# Substitutions in an antibody Fv against a cupredoxin domain

The target is a cupredoxin domain-containing protein from an Actinomycetes bacterium. The site combines helical stretches, neighboring loops and a strand arginine.

Target sequence: MRLLGYVACCLALGVASSACSASSGKTAGNIVAMTTARRYEPATVTIKKGGTVTFSNDSEEPHSVTAYEGRIPADTRYFSTGDFSTEEQARDNVAETLVQNGDTFEITLTKPGVYEYFCIPHESQGMKGEIVVES

Starting Fv: VH: EVQLVESGGGLVQPGGSLRLSCEASEILSEYTPMNWVRQAPGKGLEWVSIIATPKAIYYADSVKGRFTISRDNSKNTMYLQMNSLRAEDTAVYYCARDHSYNYIDFWGQGTLVTVSS VL: QSVLTQPPSVSAAPGQKVTISCSGSSSSIRGASISWYQQLPGTAPKLLIYDNNQRPSGIPDRFSGSKSGTSATLGITGLQTGDEADYYCGTVDLSLIKTVFGGGTKLTVL

A model of the two together, with the target as the first chain:
Amino acid sequence: MRLLGYVACCLALGVASSACSASSGKTAGNIVAMTTARRYEPATVTIKKGGTVTFSNDSEEPHSVTAYEGRIPADTRYFSTGDFSTEEQARDNVAETLVQNGDTFEITLTKPGVYEYFCIPHESQGMKGEIVVES
Amino acid sequence: EVQLVESGGGLVQPGGSLRLSCEASEILSEYTPMNWVRQAPGKGLEWVSIIATPKAIYYADSVKGRFTISRDNSKNTMYLQMNSLRAEDTAVYYCARDHSYNYIDFWGQGTLVTVSS
Amino acid sequence: QSVLTQPPSVSAAPGQKVTISCSGSSSSIRGASISWYQQLPGTAPKLLIYDNNQRPSGIPDRFSGSKSGTSATLGITGLQTGDEADYYCGTVDLSLIKTVFGGGTKLTVL
């Protein structure tokens, strides 16, 4: 029973969802995939106050996670991949914002509200998402 | 459709300078990357420089320190200041709009720069 | 530094099919999107294919693109004398924020 459960569970979860674990996102907690289709999946994730979102680049292309500075709650810390303090700084240093295939980025958010973000290289193609933090 | 019109090419001696301009027919977002690409006579395409913001600027090694790309978004115009010109800089210079750091979607017709004594 | 390699020339008769290859190192094309540009004699380049296999509006479906691992291919069927041009593959190396072109392929329609 335990050996069968270990093998079946590990193989099914690890192999079956290797490229798309975050694409089915509704069961994987607060994980957002950055995909070959140049999308965040899911595009909207809802977390409780103090929750953490993990972005995983499941694609061969690099992607960024860059907050829209005017579209996050007031008096919150700006976030970007590459750890820049403003949207302008992130856009001025695009090469340093890029998350490579298989790498991750985590953000923990405490203030309730909507946090809109985008991928710098793929913004004009609609690669945008949001995190909703509940009270 | 976007039209790109280059100007400022001409004949110049080695060691001289020229300033190229590229005017776009439509307003470009301040975050729309713009490129210069050159083509020496009988040769292939060579990327020269990209500007995405006034500070997001990258150059080919062959021109670093001699060429300066800039843009004036209020005039929909990109510039290339070329200093310390060499014979190998002789080429048609194309202004080229970049689609999201991915591919060039529009090209100008080019302006010829000839560096000769 | 990323390098894209193309054959210097290809040729075929009108009505035939040709393919033009574009290859790089396994690390230089991985995660990149390949574009193709047509340069007719005496003219500026024009976008022919983007995102490996997408055609802009106005490009006929006898032009096709594909990518597999470290190589990309432009296919042209039903060759016409007006297809005689130089063809360049290109990509953006996002690690260096630069565009890289192949050396170009001259297509002759005989």

All structures and binding effects here come from computation, not measurement. Binder residues carry H: (heavy) or L: (light), and unprefixed residues are the target's. Numbering is sequential along each chain.

The starting design, the first lead, meets Arg91 and Asp92 through CDR-H1 and CDR-H2, and Val94, Pro121 and Ser124 through CDR-H3. Its light chain contacts Arg38, Glu60, Pro62, Val94 and Ala95.

## Round 1

Predicted affinity following H:p.Tyr31Asn/H:p.Ser100Tyr decreases relative to the starting design. In CDR-H1, H:Tyr31 packs against Arg91, which the shorter asparagine only grazes. In CDR-H3, H:Ser100 hydrogen-bonds to Ser124, whereas tyrosine just rests against it. Either loss could be responsible.

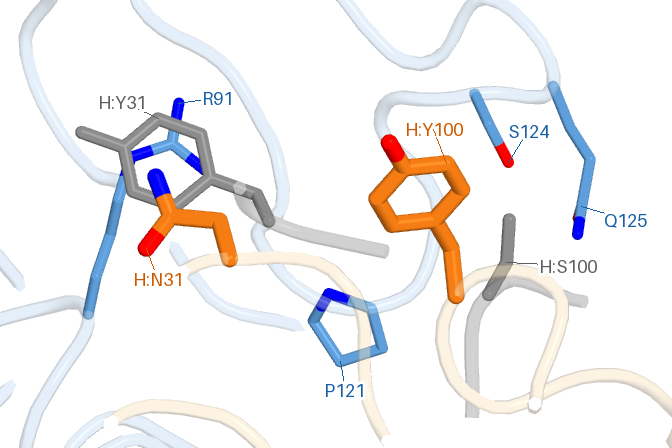
H:p.Tyr31Asn/H:p.Ser100Tyr near Arg91, Pro121, Ser124 and Gln125, with old side chains gray, new ones orange and target residues blue. Throughout, dashed lines are the polar contacts of just the one model drawn; the text follows the consensus of the predictions, so the two can differ.

## Round 2

What H:p.His99Tyr produces in the model is essentially unaltered binding. The CDR-H3 histidine hardly reaches Ser124, while tyrosine hydrogen-bonds to its backbone and packs against it and Gln125. The added contacts bring no evident benefit, and the lead stands.

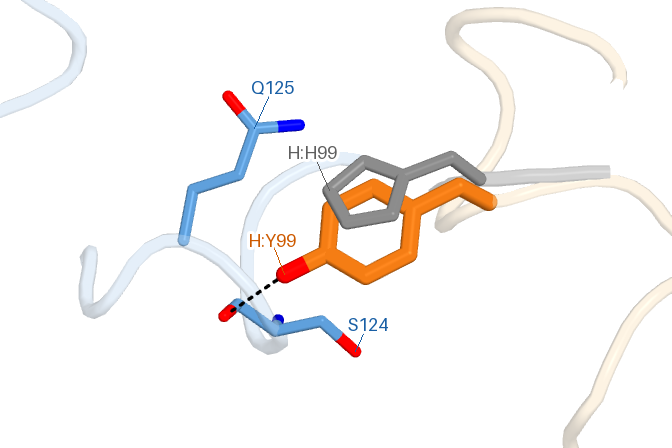
H:p.His99Tyr beside Ser124 and Gln125.

## Round 3

Model output for H:p.Thr53Glu/H:p.Ser100His: severely impaired binding. Originally, H:Thr53 in CDR-H2 hydrogen-bonds to Asp92, and H:Ser100 to Ser124. The variant cannot be placed reliably, so its contacts are unknown. Glutamate may repel Asp92 and histidine may crowd its surroundings, but these effects are not separated.

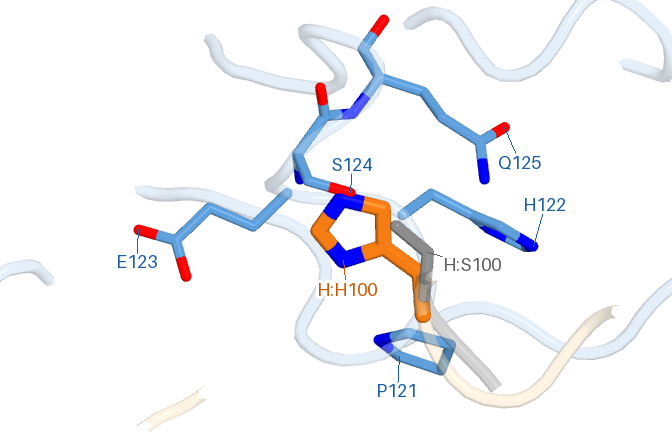
H:p.Ser100His, laid onto the earlier design's pose, beside Pro121 through Gln125.

## Round 4

Computed affinity following H:p.Tyr101Asn/H:p.Asn102His falls sharply against the current lead. In that lead's CDR-H3, H:Tyr101 lies against Val94 and Pro121, and H:Asn102 brushes Arg38 and Gln125. No dependable binding arrangement emerges for the variant. Removing a ring from a nonpolar patch is a plausible cause, though the histidine may contribute.

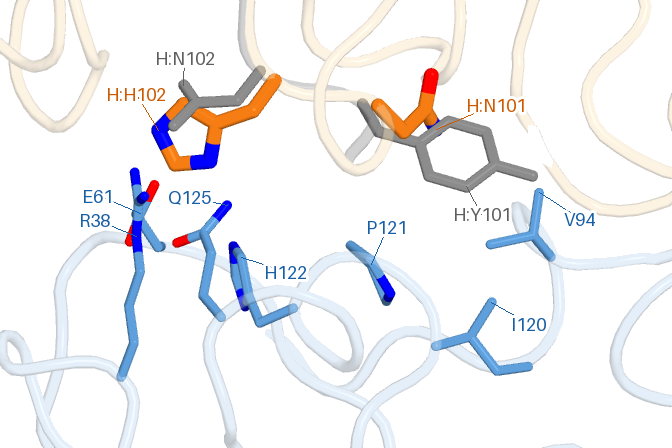
H:p.Tyr101Asn/H:p.Asn102His, laid onto the earlier design's pose, near Arg38, Val94, Pro121 and Gln125.

## Round 5

H:p.Asn102Val produces about the same predicted binding as the current lead. Valine skims Arg38 and Gln125, as asparagine does, and also Pro121 and His122. Such light contact seems to tolerate either side chain, and the lead is unchanged.

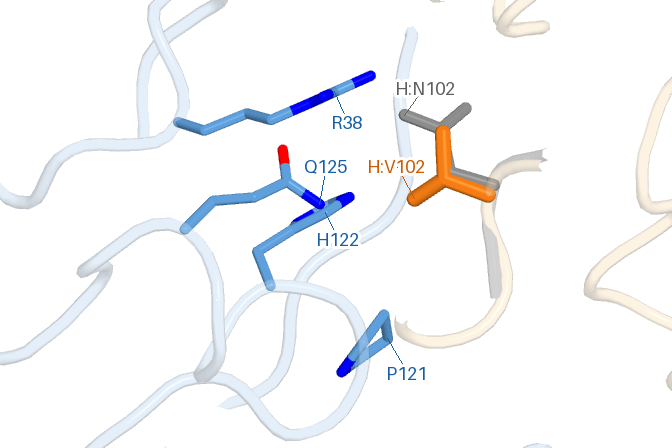
H:p.Asn102Val among Arg38, Pro121, His122 and Gln125.

## Round 6

Model output for H:p.Tyr101Phe/L:p.Ser95Asp: greatly impaired binding. The variant's position on the target is uncertain. Phenylalanine keeps the ring that meets Val94 and Pro121 but lacks the hydroxyl. L:Ser95, in CDR-L3, has no persistent target contact, yet aspartate adds negative charge against a largely acidic site. Either change could matter.

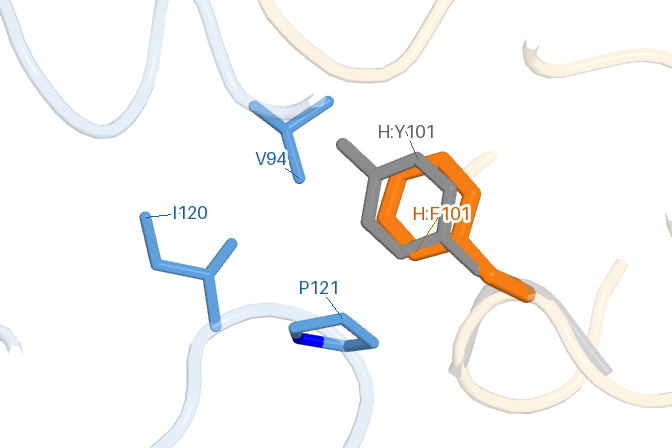
H:p.Tyr101Phe beside Val94, Ile120 and Pro121.

## Round 7

Predicted affinity following H:p.Tyr101Ile drops steeply, again without a trustworthy bound structure. This time the tyrosine alone is replaced. Hydrophobicity is apparently not enough against Val94 and Pro121. Its flat ring, its hydroxyl or both may be needed, which would fit all the replacements tried here.

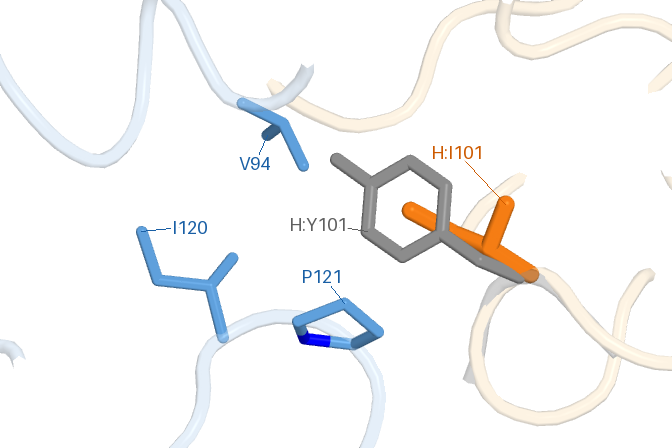
H:p.Tyr101Ile beside Val94, Ile120 and Pro121.

## Round 8

What H:p.Lys55Arg produces is tighter predicted binding, and it becomes the current lead. The CDR-H2 lysine only packs against Asp92. Arginine packs against both Glu88 and Asp92 and forms salt bridges with them, probably because its broad guanidinium group can span neighboring carboxylates.

Elsewhere, H:Asn102 gains a hydrogen bond to the Pro121 backbone and L:Leu94 meets Leu98, while H:Tyr101 loses its packing on Pro121.

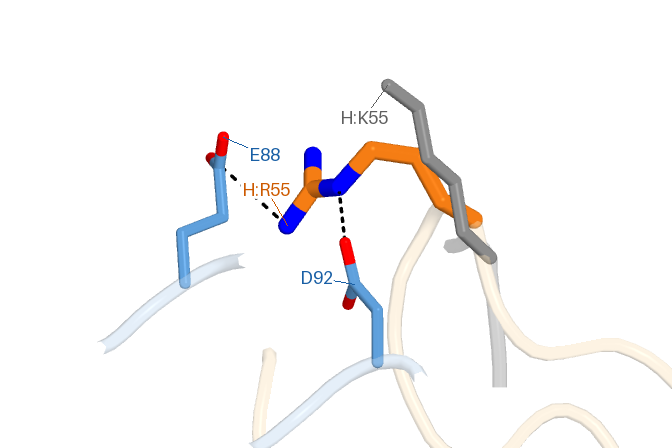
H:p.Lys55Arg beside Glu88 and Asp92.

## Round 9

Model output for H:p.Tyr31Val: impaired binding relative to the new lead. Valine, like asparagine earlier, scarcely reaches Arg91, suggesting that a long aromatic side chain is better at covering the arginine. H:Tyr101 regains Pro121, but H:Asn102 loses its bond to that residue's backbone.

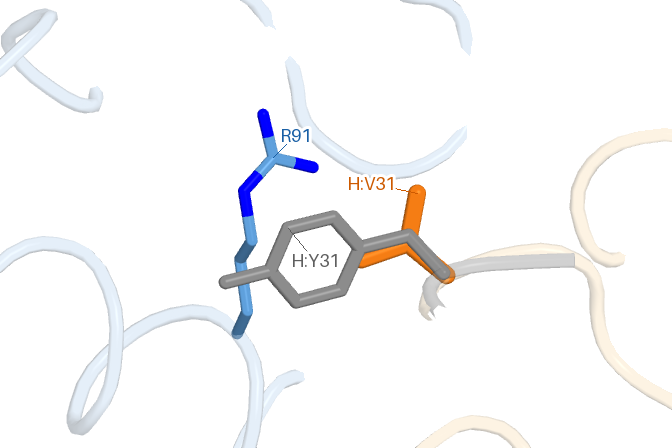
H:p.Tyr31Val beside Arg91.

## Round 10

Predicted affinity following H:p.Asn102Val, now alongside H:Arg55, increases, and the substitution is carried forward. Valine gives up the hydrogen bond to the Pro121 backbone and only skims Arg38, Pro121, His122 and Gln125.

Its neighbors gain, however: H:His99 hydrogen-bonds to Gln125, and H:Ser100 to the backbones of Ile120 and Pro121. The benefit may come from CDR-H3 settling differently. Since the same substitution is neutral in round 5, it appears to depend on context.

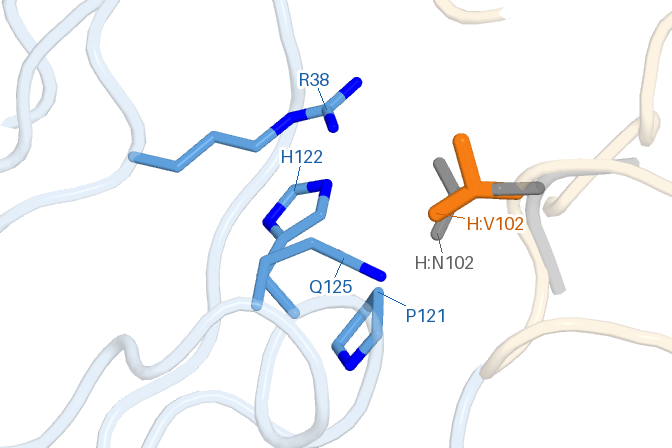
H:p.Asn102Val among Arg38, Pro121, His122 and Gln125.

## Round 11

H:p.Ile57Thr/H:p.His99Tyr produces tighter modelled binding, and both substitutions enter the lead. Position H:57, in CDR-H2, makes no lasting target contact with either residue. H:His99 by now hydrogen-bonds to Ser124 and Gln125 and packs against Ser124. Tyrosine instead bonds to the Ser124 backbone and packs against both residues, while H:Ser100 loses its Ile120 bond.

Broader ring packing may help, but tyrosine alone is neutral in round 2, so neither substitution can claim the gain.

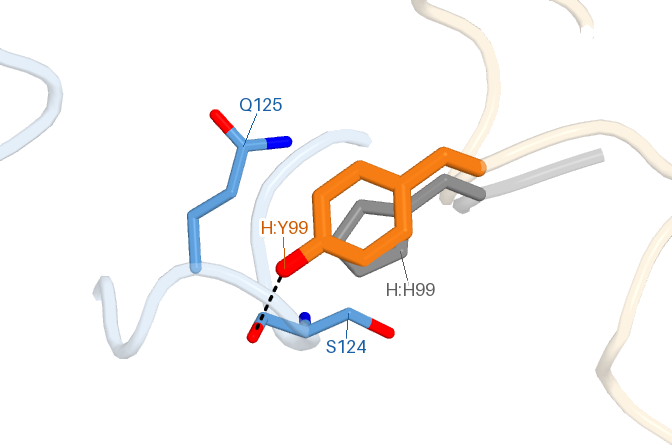
H:p.His99Tyr beside Ser124 and Gln125.

## Round 12

Model output for H:p.Ala52Val/L:p.Val92Phe: improved binding, making this the current lead. Neither position, in CDR-H2 and CDR-L3 respectively, holds contact with the target before or after, although H:Ser100 gains packing against Gln125. The larger side chains might brace the loops, but the contacts do not explain the result.

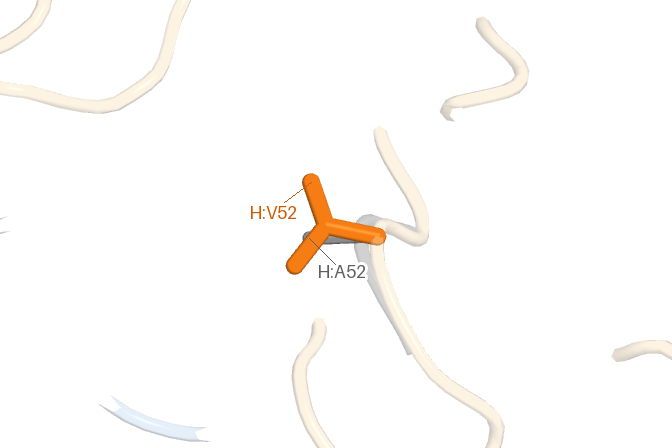
H:p.Ala52Val, with no target residue close enough to be drawn.

## Round 13

Computed affinity following H:p.Tyr99Arg decreases against the current lead. Tyrosine hydrogen-bonds to the Ser124 backbone and packs against Gln125, whereas arginine makes only glancing contact with them. This uncharged pair seems better served by a polar ring than by a flexible, charged chain.

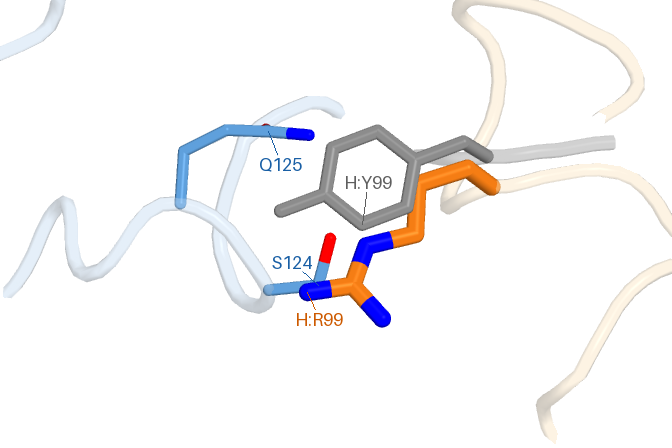
H:p.Tyr99Arg beside Ser124 and Gln125.

## Round 14

What H:p.Ser100Leu produces is much weaker predicted binding. Serine hydrogen-bonds to the Pro121 backbone and packs against Gln125. Leucine loses these contacts and rests on Ser124, and added packing of L:Leu94 against Leu98 does not compensate. Together with the tyrosine and histidine variants, this suggests a tight space suited to a small hydrogen-bonding side chain.

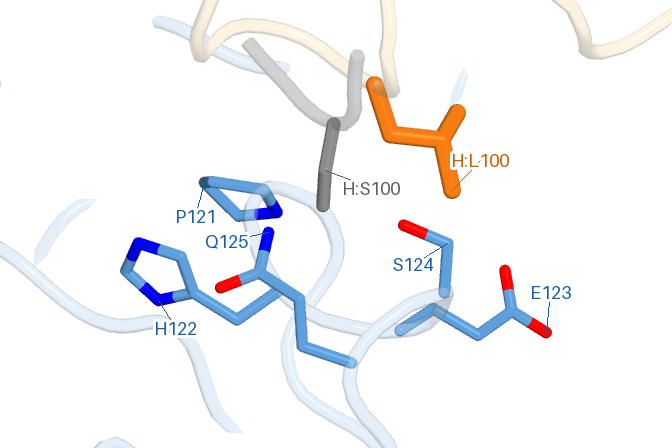
H:p.Ser100Leu beside Pro121 through Gln125.

## Round 15

Model output for L:p.Gly31His: essentially unaltered binding. The CDR-L1 glycine sits at the fringe of Glu60 and Glu61, and histidine adds a hydrogen bond to the Glu60 backbone. That bond may do little more than replace one to water. The lead keeps its glycine.

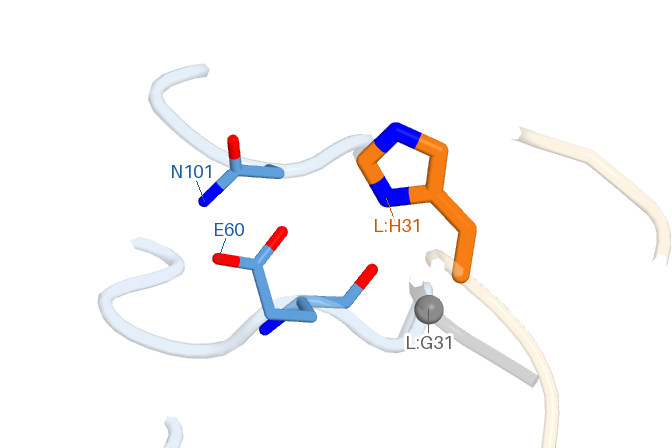
L:p.Gly31His near the target's Glu60 and Asn101.

## The final design

The best design is the round 12 lead, carrying H:p.Ala52Val/H:p.Lys55Arg/H:p.Ile57Thr/H:p.His99Tyr/H:p.Asn102Val/L:p.Val92Phe. It is predicted to bind far better than the start, with a confidently modelled interface.

Final Fv: VH: EVQLVESGGGLVQPGGSLRLSCEASEILSEYTPMNWVRQAPGKGLEWVSIIVTPRATYYADSVKGRFTISRDNSKNTMYLQMNSLRAEDTAVYYCARDYSYVYIDFWGQGTLVTVSS VL: QSVLTQPPSVSAAPGQKVTISCSGSSSSIRGASISWYQQLPGTAPKLLIYDNNQRPSGIPDRFSGSKSGTSATLGITGLQTGDEADYYCGTFDLSLIKTVFGGGTKLTVL

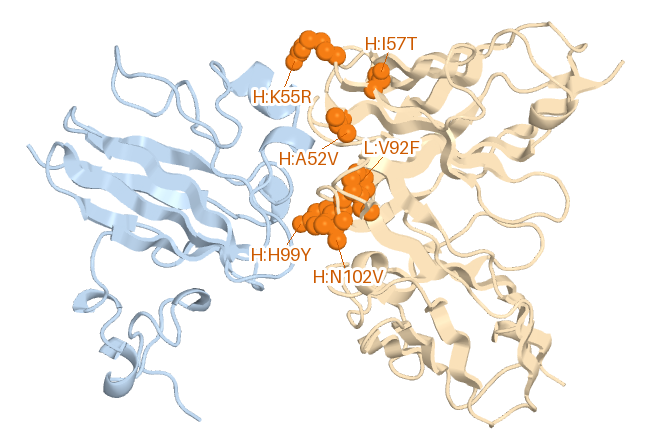
The whole final complex, target pale blue and binder pale orange, with side chains that differ from the start as orange spheres.

## What this target wants

Along the helix bearing Glu88, Arg91 and Asp92, the predictions favor arginine at H:55 to bridge the acids and tyrosine at H:31 to cover Arg91. H:Thr53 hydrogen-bonds to Asp92, with H:Ala56 packed alongside.

In CDR-H3, they favor tyrosine at H:101 against Val94, Ile120 and Pro121, and a small serine at H:100 bonding to the Pro121 backbone. A polar ring suits H:99 beside Ser124 and Gln125. Valine at H:102, which finally packs against Arg38, helps once H:Arg55 is present.

The light chain's contacting residues go untested: L:Asp51 forms a salt bridge with Arg38, L:Arg30 packs against Glu60, L:Leu94 covers Pro62 and Pro121, and L:Ile97 covers Val94 and Ala95.

The predictions argue against shortening H:Tyr31, enlarging H:Ser100, replacing H:Tyr101 or placing arginine at H:99. Added acids at H:53 and L:95 are also suspect, though each is tried only alongside another substitution.